# Side-chain substitutions in a minibinder against a helix-turn-helix protein

## The starting design

The starting design was a helical minibinder of 94 residues, modelled against a helix-turn-helix protein from Actinomycetes, or possibly one domain of it. All structures and binding outcomes described here came from computation rather than experiment.

Target sequence: MVRLPLSPSEVDRGKRLGMALRRGRGARSILDTALAAGISPETLRKIETGRIATPAFPTIAAVADAIGLSLDEVWAEVREPEQRRSA

Starting binder sequence: SLQEQIMEVMKEEMEVIEKNGPGAIAEYKKLEKEYKEKGGKMSIAELVSFFAKAADRINDKFEAANKGDKEAEKEYDKLAAKLDSLIIELKKLA

A model of the two together, with the target as the first chain:
């Protein structure tokens, strides 16, 4: 894999992913969600805030499953709106 | 007692949180006040919910003020881990 720093686009995508997961978690606790997803609460906090911008796919899937979001819903929140952004 | 253990954890965390920004500190002080007023009247399950909700509010306030200060992030991570541990121990007692 490439060892280059994350691009601004990748950083931004990670923040959108984190925000989408945080919105989907809603009133559920960080702790309960993390345990259901099989990750530490620290890892979930870092994902939600974008401090981990590129979590592994199985981790994203497990969190989405724990909060009742489909992967299609996650992708819809993460992808750039057609008219707002350029890389 | 459990109540004394909870108060001790909160006091230790207050000492750590001073570097983490006014919003997170304010939420912790509010948590301590609410616990002193009603903690002895709550069941274990209610305490789990009470502290889990507080942890989320504190996290939201810390992250709203977070500007990427890595030392502040490290101190907050330690605090959050202690609160996580408290909640886990409470769940074991339920």
């Amino acid at each position: 894999m490439v060892r280059l720093p994350l691009s601004p686009s990748e950083v931004d995508r990670g923040k959108r992913l984190g925000m989408a997961l945080r919105r989907g978690r809603g009133a559920r606790s960080i702790l309960d969600t993390a345990l259901a997803a099989g990750i530490s609460p620290e890892t979930l906090r870092k994902i939600e805030t974008g401090r981990i911008a590129t979590p592994a796919f199985p981790t994203i899937a497990a969190v989405a499953d724990a909060i009742g979001l489909s992967l299609d819903e996650v992708w819809a929140e993460v992808r750039e709106p057609e008219q707002r952004r350029s890389a | 007692s459990l109540q004394e253990q909870i108060m001790e954890v909160m006091k230790e965390e207050m000492e750590v949180i001073e570097k983490n920004g006014p919003g997170a500190i304010a939420e912790y002080k509010k948590l301590e006040k609410e616990y002193k007023e009603k903690g002895g009247k709550m069941s274990i399950a209610e305490l789990v919910s009470f502290f889990a909700k507080a942890a989320d509010r504190i996290n939201d306030k810390f992250e709203a003020a977070n500007k990427g200060d890595k030392e502040a992030e490290k101190e907050y991570d330690k605090l959050a881990a202690k609160l996580d541990s408290l909640i886990i121990e409470l769940k074991k007692l339920a």

The binder engaged the target through helices 3 and 4. On helix 3, D56 formed a salt bridge with target R25, lay against target S29 and hydrogen-bonded to the backbone of target I30. N59 rested on target I30 and R45, D60 paired with target R22, and E63 met target T49 and R51.

On helix 4, E73 and D77 both paired with target R51, although D77 also lay near the like-charged target E42. D84 bridged to target R45 and leaned on target P41. I87, I88 and K91 gathered around target L31, with K91 also pairing with target D32. Each mutant was built on, and compared with, the current lead, which was initially this design.

## N59->E

The N59->E mutant was predicted to bind worse than the starting design. The helix 3 asparagine had rested on target I30 and R45. Glutamate might have complemented the arginine, but no reliable pose emerged, leaving the cause uncertain.

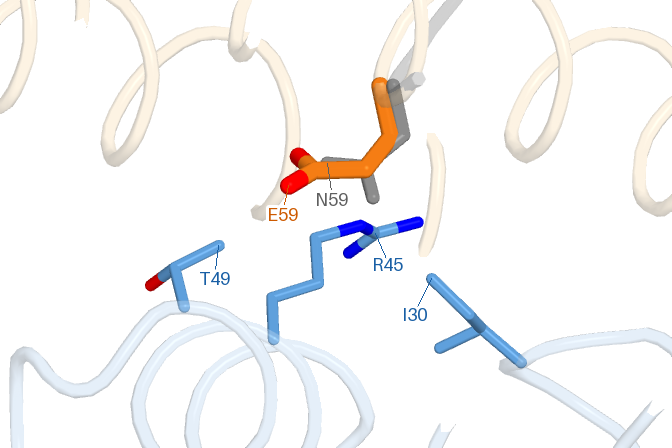
N59->E is shown near target I30, R45 and T49, with the old side chain gray, the new one orange and target residues blue. The close-ups each come from a single predicted structure, whose polar contacts are dashed; the text goes by what most predictions agree on, which may be fewer bonds.

## D56->W

Predicted affinity decreased sharply with D56->W. The complex could not be modelled with confidence. Tryptophan is bulky and uncharged, and probably could not replace a small carboxylate that engaged both target R25 and the backbone of target I30.

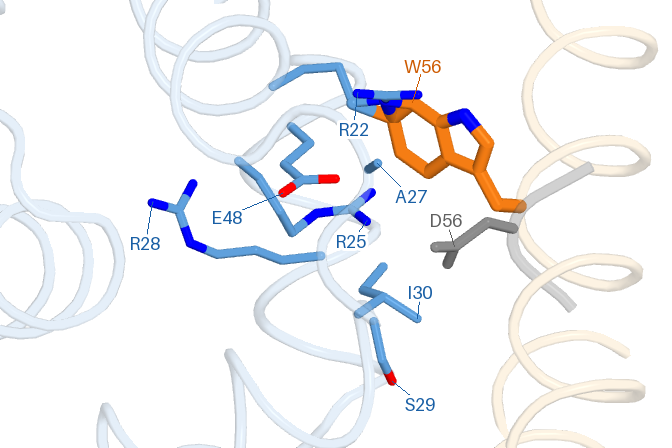
D56->W is shown with target R22, R25, S29 and I30 among its neighbours.

## I87->M

The I87->M mutant scored far above the starting design and became the current lead. On helix 4, methionine only grazed target L31, against which isoleucine had packed. Elsewhere, binder A52 gained contact with L31 and binder K91 with target L35, while binder N59 left target I30. The flexible, unbranched side chain may have let the surrounding surfaces settle together more favourably.

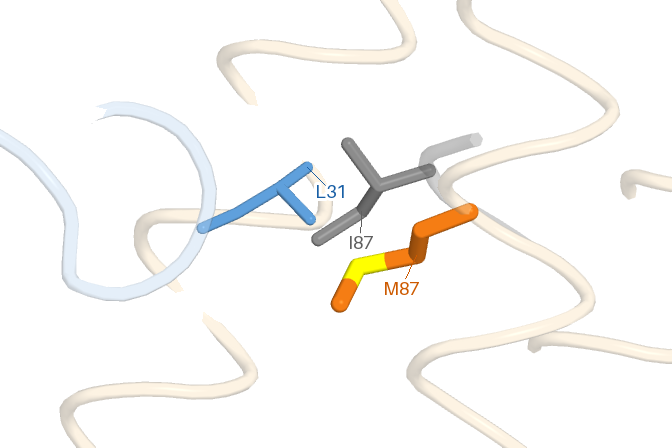
I87->M is shown beside target L31.

## E73->D

With E73->D, the design was inferior by the score to the current lead. Aspartate kept the salt bridge from helix 4 to target R51 but no longer packed against it, and binder A52 lost target L31. Glutamate's extra methylene therefore seemed to matter alongside its charge.

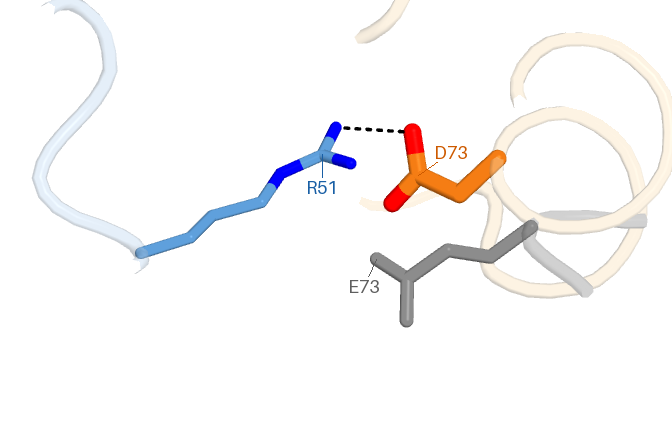
E73->D is shown beside target R51.

## E73->Y

The E73->Y substitution was predicted to bind much worse. Tyrosine preserved the packing on target R51 but gave up the salt bridge, and binder M87 replaced A52 against target L31. An aromatic ring was apparently a poor substitute for a carboxylate beside this arginine.

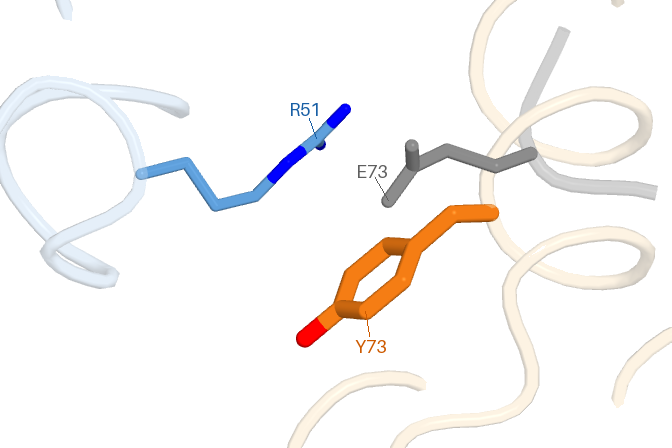
E73->Y is shown beside target R51.

## K29->E, E73->N and E75->R

Together, K29->E, E73->N and E75->R scored below the current lead. Binder positions 29 (helix 2) and 75 (helix 4) had no stable target contact before or after. N73 lost hold of target R51, and binder M87 again replaced A52 on target L31. Losing the arginine was a plausible cause, though the substitutions were not tested separately.

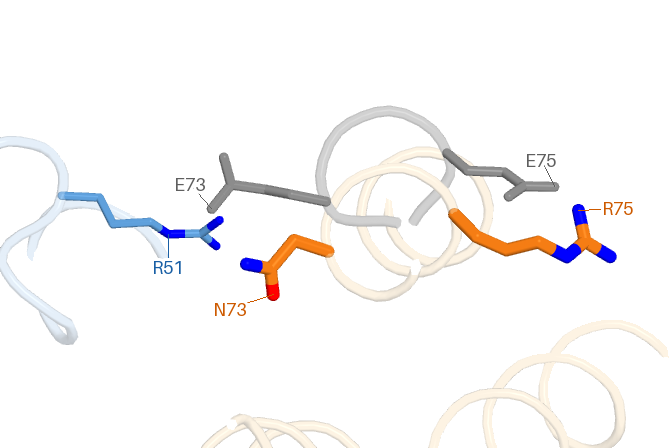
E73->N and E75->R are shown with target R51.

## D56->E

Predicted affinity decreased with D56->E. Glutamate reached both target R22 and R25 but gave up the packing and backbone hydrogen bond at target I30. Binder D77 gained a salt bridge to target K46, while binder A52 and K91 lost target L31 and L35, respectively. The added charge pairs apparently did not compensate for the close fit of the shorter aspartate.

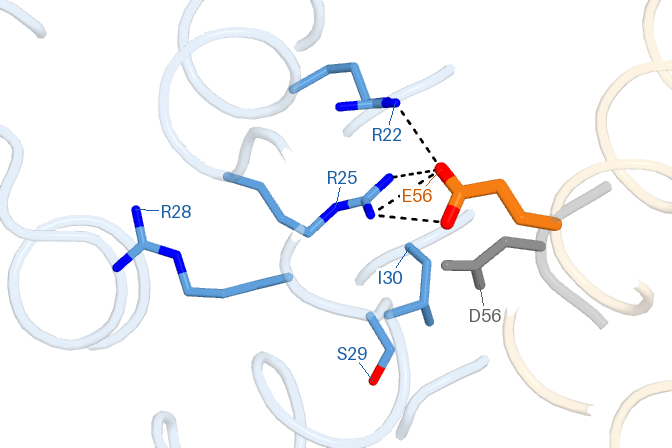
D56->E is shown near target R22, R25, R28, S29 and I30.

## A80->Y, D84->R and M87->N

The mutant combining A80->Y, D84->R and M87->N scored far below the current lead. It adopted a different pose, with all three helix 4 residues on target L4. Y80 also met target P5, L6 and S7, and R84 paired with target E10. Placing a positive charge where D84 had paired with target R45 may have disfavoured the original site, but no single substitution could be blamed.

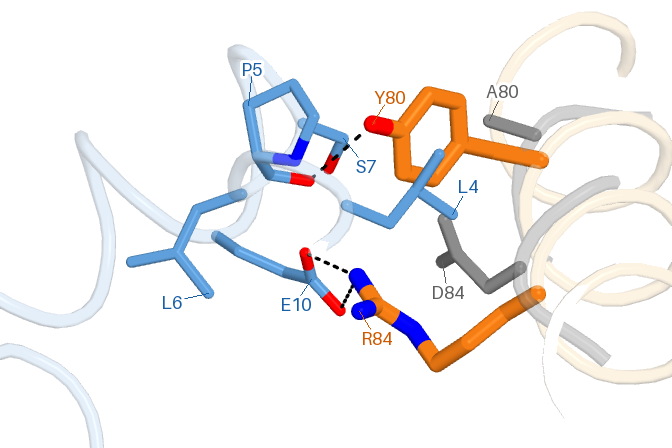
D84->R and A80->Y are shown near target L4, P5, L6, S7 and E10, with the old binder laid onto the new pose.

## N20->L, G39->K and M42->Y

Combining N20->L, G39->K and M42->Y produced a large decrease in predicted affinity. These binder positions, in helix 1, helix 2 and a loop, made no lasting target contact in either design. Binder E73 stopped packing on target R51, but the contacts did not explain so large a decline.

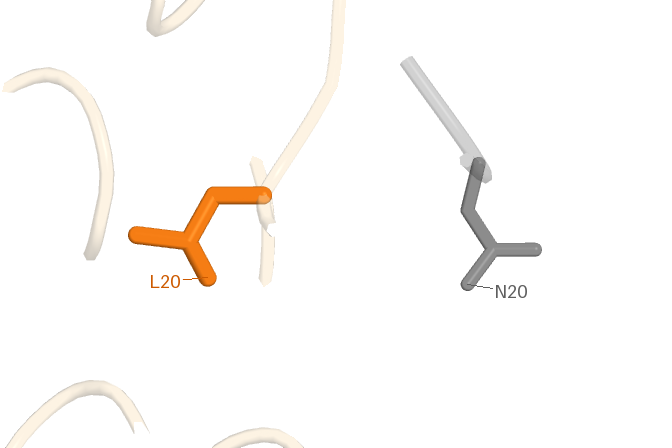
N20->L is shown with the old binder laid onto the new pose and no target residue near enough to draw.

## A52->T, A81->S and K91->E

The A52->T, A81->S and K91->E mutant was markedly inferior by the score. On helix 3, T52 lost alanine's contact with target L31, while S81 on helix 4 only brushed target E42 and R45. E91 hydrogen-bonded to target S29 but set a negative charge near target D32, formerly the lysine's partner. Binder D56 also lost its hold on target I30. Charge repulsion and disturbed packing could both have contributed.

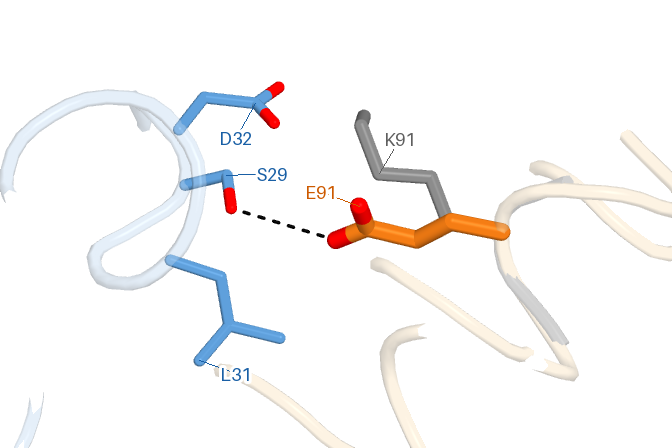
K91->E is shown near target S29, L31 and D32, with the old binder laid onto the new pose.

## K91->N

The K91->N mutant was predicted to bind worse. Asparagine lost the salt bridge to target D32 and scarcely reached target L35, while binder M87 replaced A52 on target L31. Lysine probably suited this site because it offered both a positive tip and a long aliphatic stem.

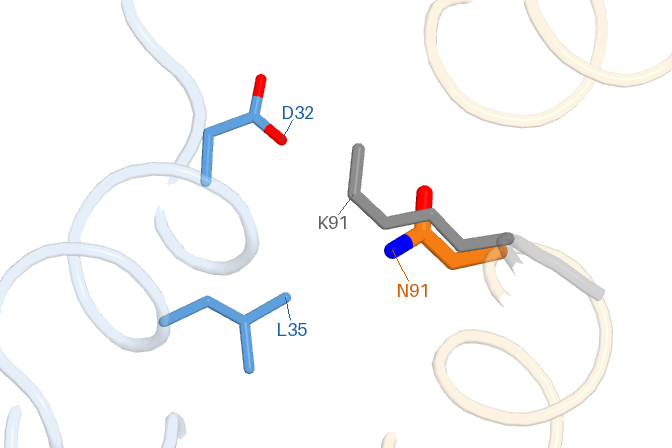
K91->N is shown beside target D32 and L35.

## K53->H, E63->Q and A81->K

Predicted affinity increased with K53->H, E63->Q and A81->K, and this mutant became the current lead, with M87 retained. On helix 3, H53 hydrogen-bonded to the backbone of target A27, where lysine had made no stable contact. Q63 stayed on target T49 but gave up the salt bridge to target R51. K81 packed against target E42, whereas alanine had only grazed target R45. The new contacts may have outweighed the lost charge pair, although individual contributions remained unresolved.

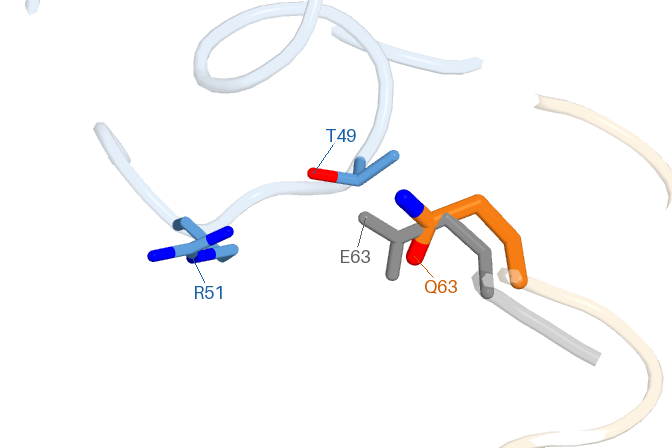
E63->Q is shown beside target T49 and R51.

## N59->V

The N59->V mutant scored below the new lead. Valine packed on target R45 just as asparagine had, so the contacts offered no clear explanation. A neutral polar amide may simply have suited the arginine's surroundings better.

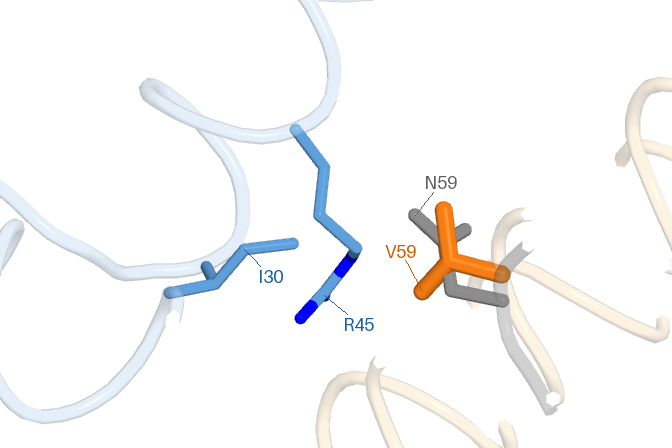
N59->V is shown near target I30 and R45.

## N59->L, A80->P and I88->V

With N59->L, A80->P and I88->V, the design was predicted to bind far worse. L59 kept contact with target R45, and P80 packed against that arginine more closely than alanine had. The shorter V88 retained only marginal contact with target L31. Proline may have strained helix 4, and the thinner hydrophobic packing may have added to the cost.

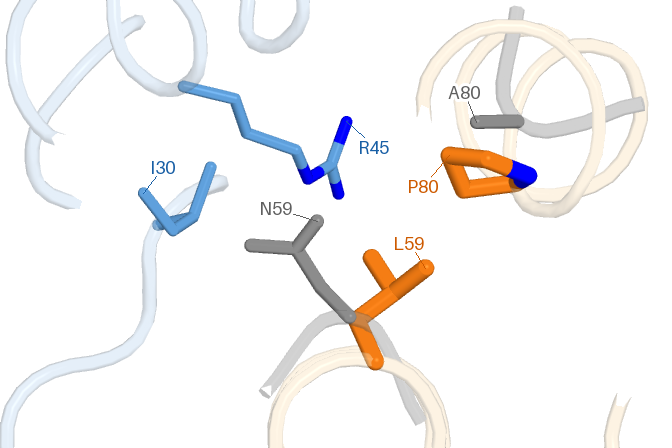
N59->L and A80->P are shown near target I30 and R45.

## V48->A, N59->M and K91->N

The combination of V48->A, N59->M and K91->N was inferior by the score. On helix 3, A48 lost valine's light touch on target L31, while M59 spanned target R45 and T49. N91 abandoned target D32 and L35 and only grazed L31. Binder Y76 and A80 gained packing on target R45, as did D84 on target L31, but binder A52, H53 and D56 lost contact with target L31, A27 and S29, respectively. K91->N had been unfavourable alone and probably contributed again.

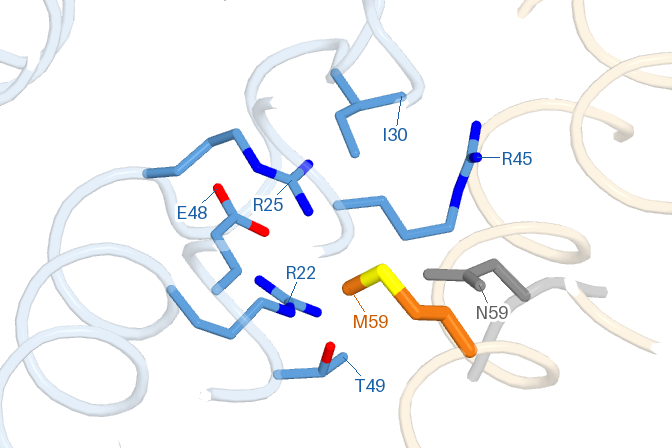
N59->M is shown with target I30, R45 and T49 among its neighbours.

## D56->V

The D56->V substitution greatly decreased predicted affinity. No dependable pose was obtained. Although close to aspartate in size, valine could neither pair with target R25 nor accept a hydrogen bond from the target I30 backbone, suggesting that compactness alone was insufficient.

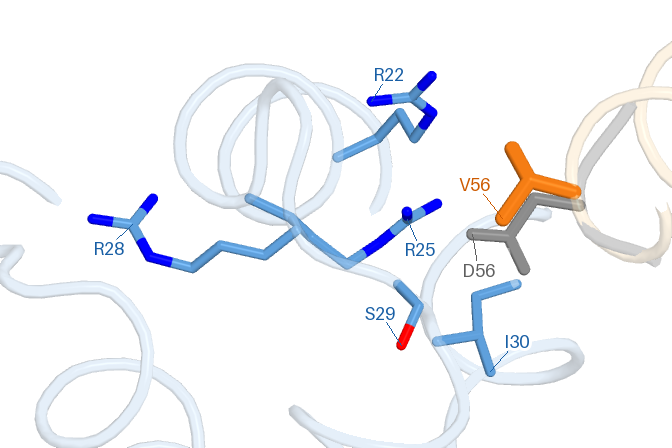
D56->V is shown near target R22, R25, R28, S29 and I30, with the mutant laid onto the earlier pose.

## N59->G, Q63->M and A80->K

The N59->G, Q63->M and A80->K mutant scored far below the current lead. Binder N59 and A80 had faced target R45, and Q63 had rested on target T49, but the mutant could not be placed reliably. Glycine may have loosened helix 3, and lysine may have been repelled by the arginine.

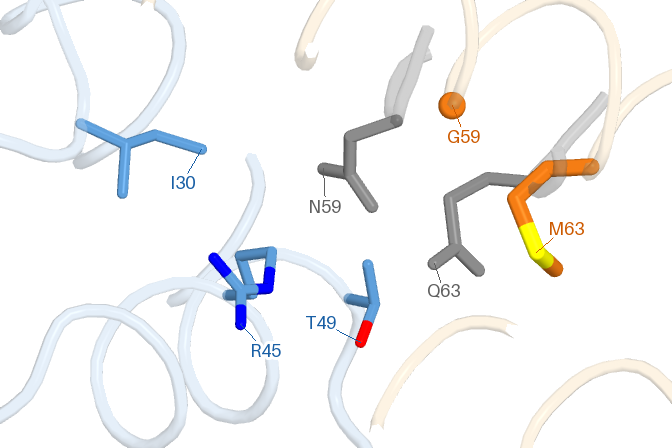
Q63->M and N59->G are shown near target I30, R45 and T49, with the mutant laid onto the earlier pose.

## The final design

The best design overall carried I87->M, K53->H, E63->Q and A81->K. It scored far above the starting design, and its interface was predicted with confidence.

Final binder sequence: SLQEQIMEVMKEEMEVIEKNGPGAIAEYKKLEKEYKEKGGKMSIAELVSFFAHAADRINDKFQAANKGDKEAEKEYDKLAKKLDSLMIELKKLA

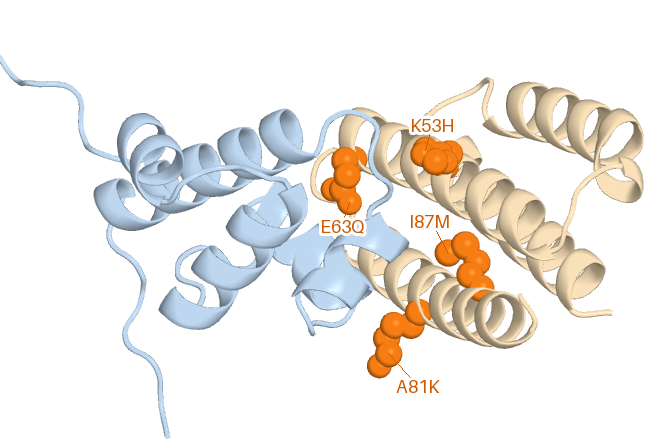
The final complex is shown with the target pale blue, the binder pale orange and side chains that differ from the start as orange spheres.

## What the target wants from a binder

The predictions favoured acidic binder residues facing the target's arginines: D56 at R25, D60 at R22, D84 at R45, and E73 and D77 at R51. Length appeared to matter as well as charge, with aspartate preferred at 56 and glutamate at 73. D60 and D77 were never varied, and D84 only in combination.

Around target L31, the favoured arrangement was a small alanine at binder position 52, isoleucine at 88 and a flexible methionine nearby at 87. A long, positive K91 served target D32 and L35, and the neutral N59 outscored each single replacement beside target R45. H53, Q63 and K81 were favoured as a set.

The predictions argued against bulky, hydrophobic or longer residues at 56, shorter or uncharged ones at 73, and removal of the lysine at 91. Less certainly, they also disfavoured like charges facing target R45 or D32, and proline or glycine within the contacting helices.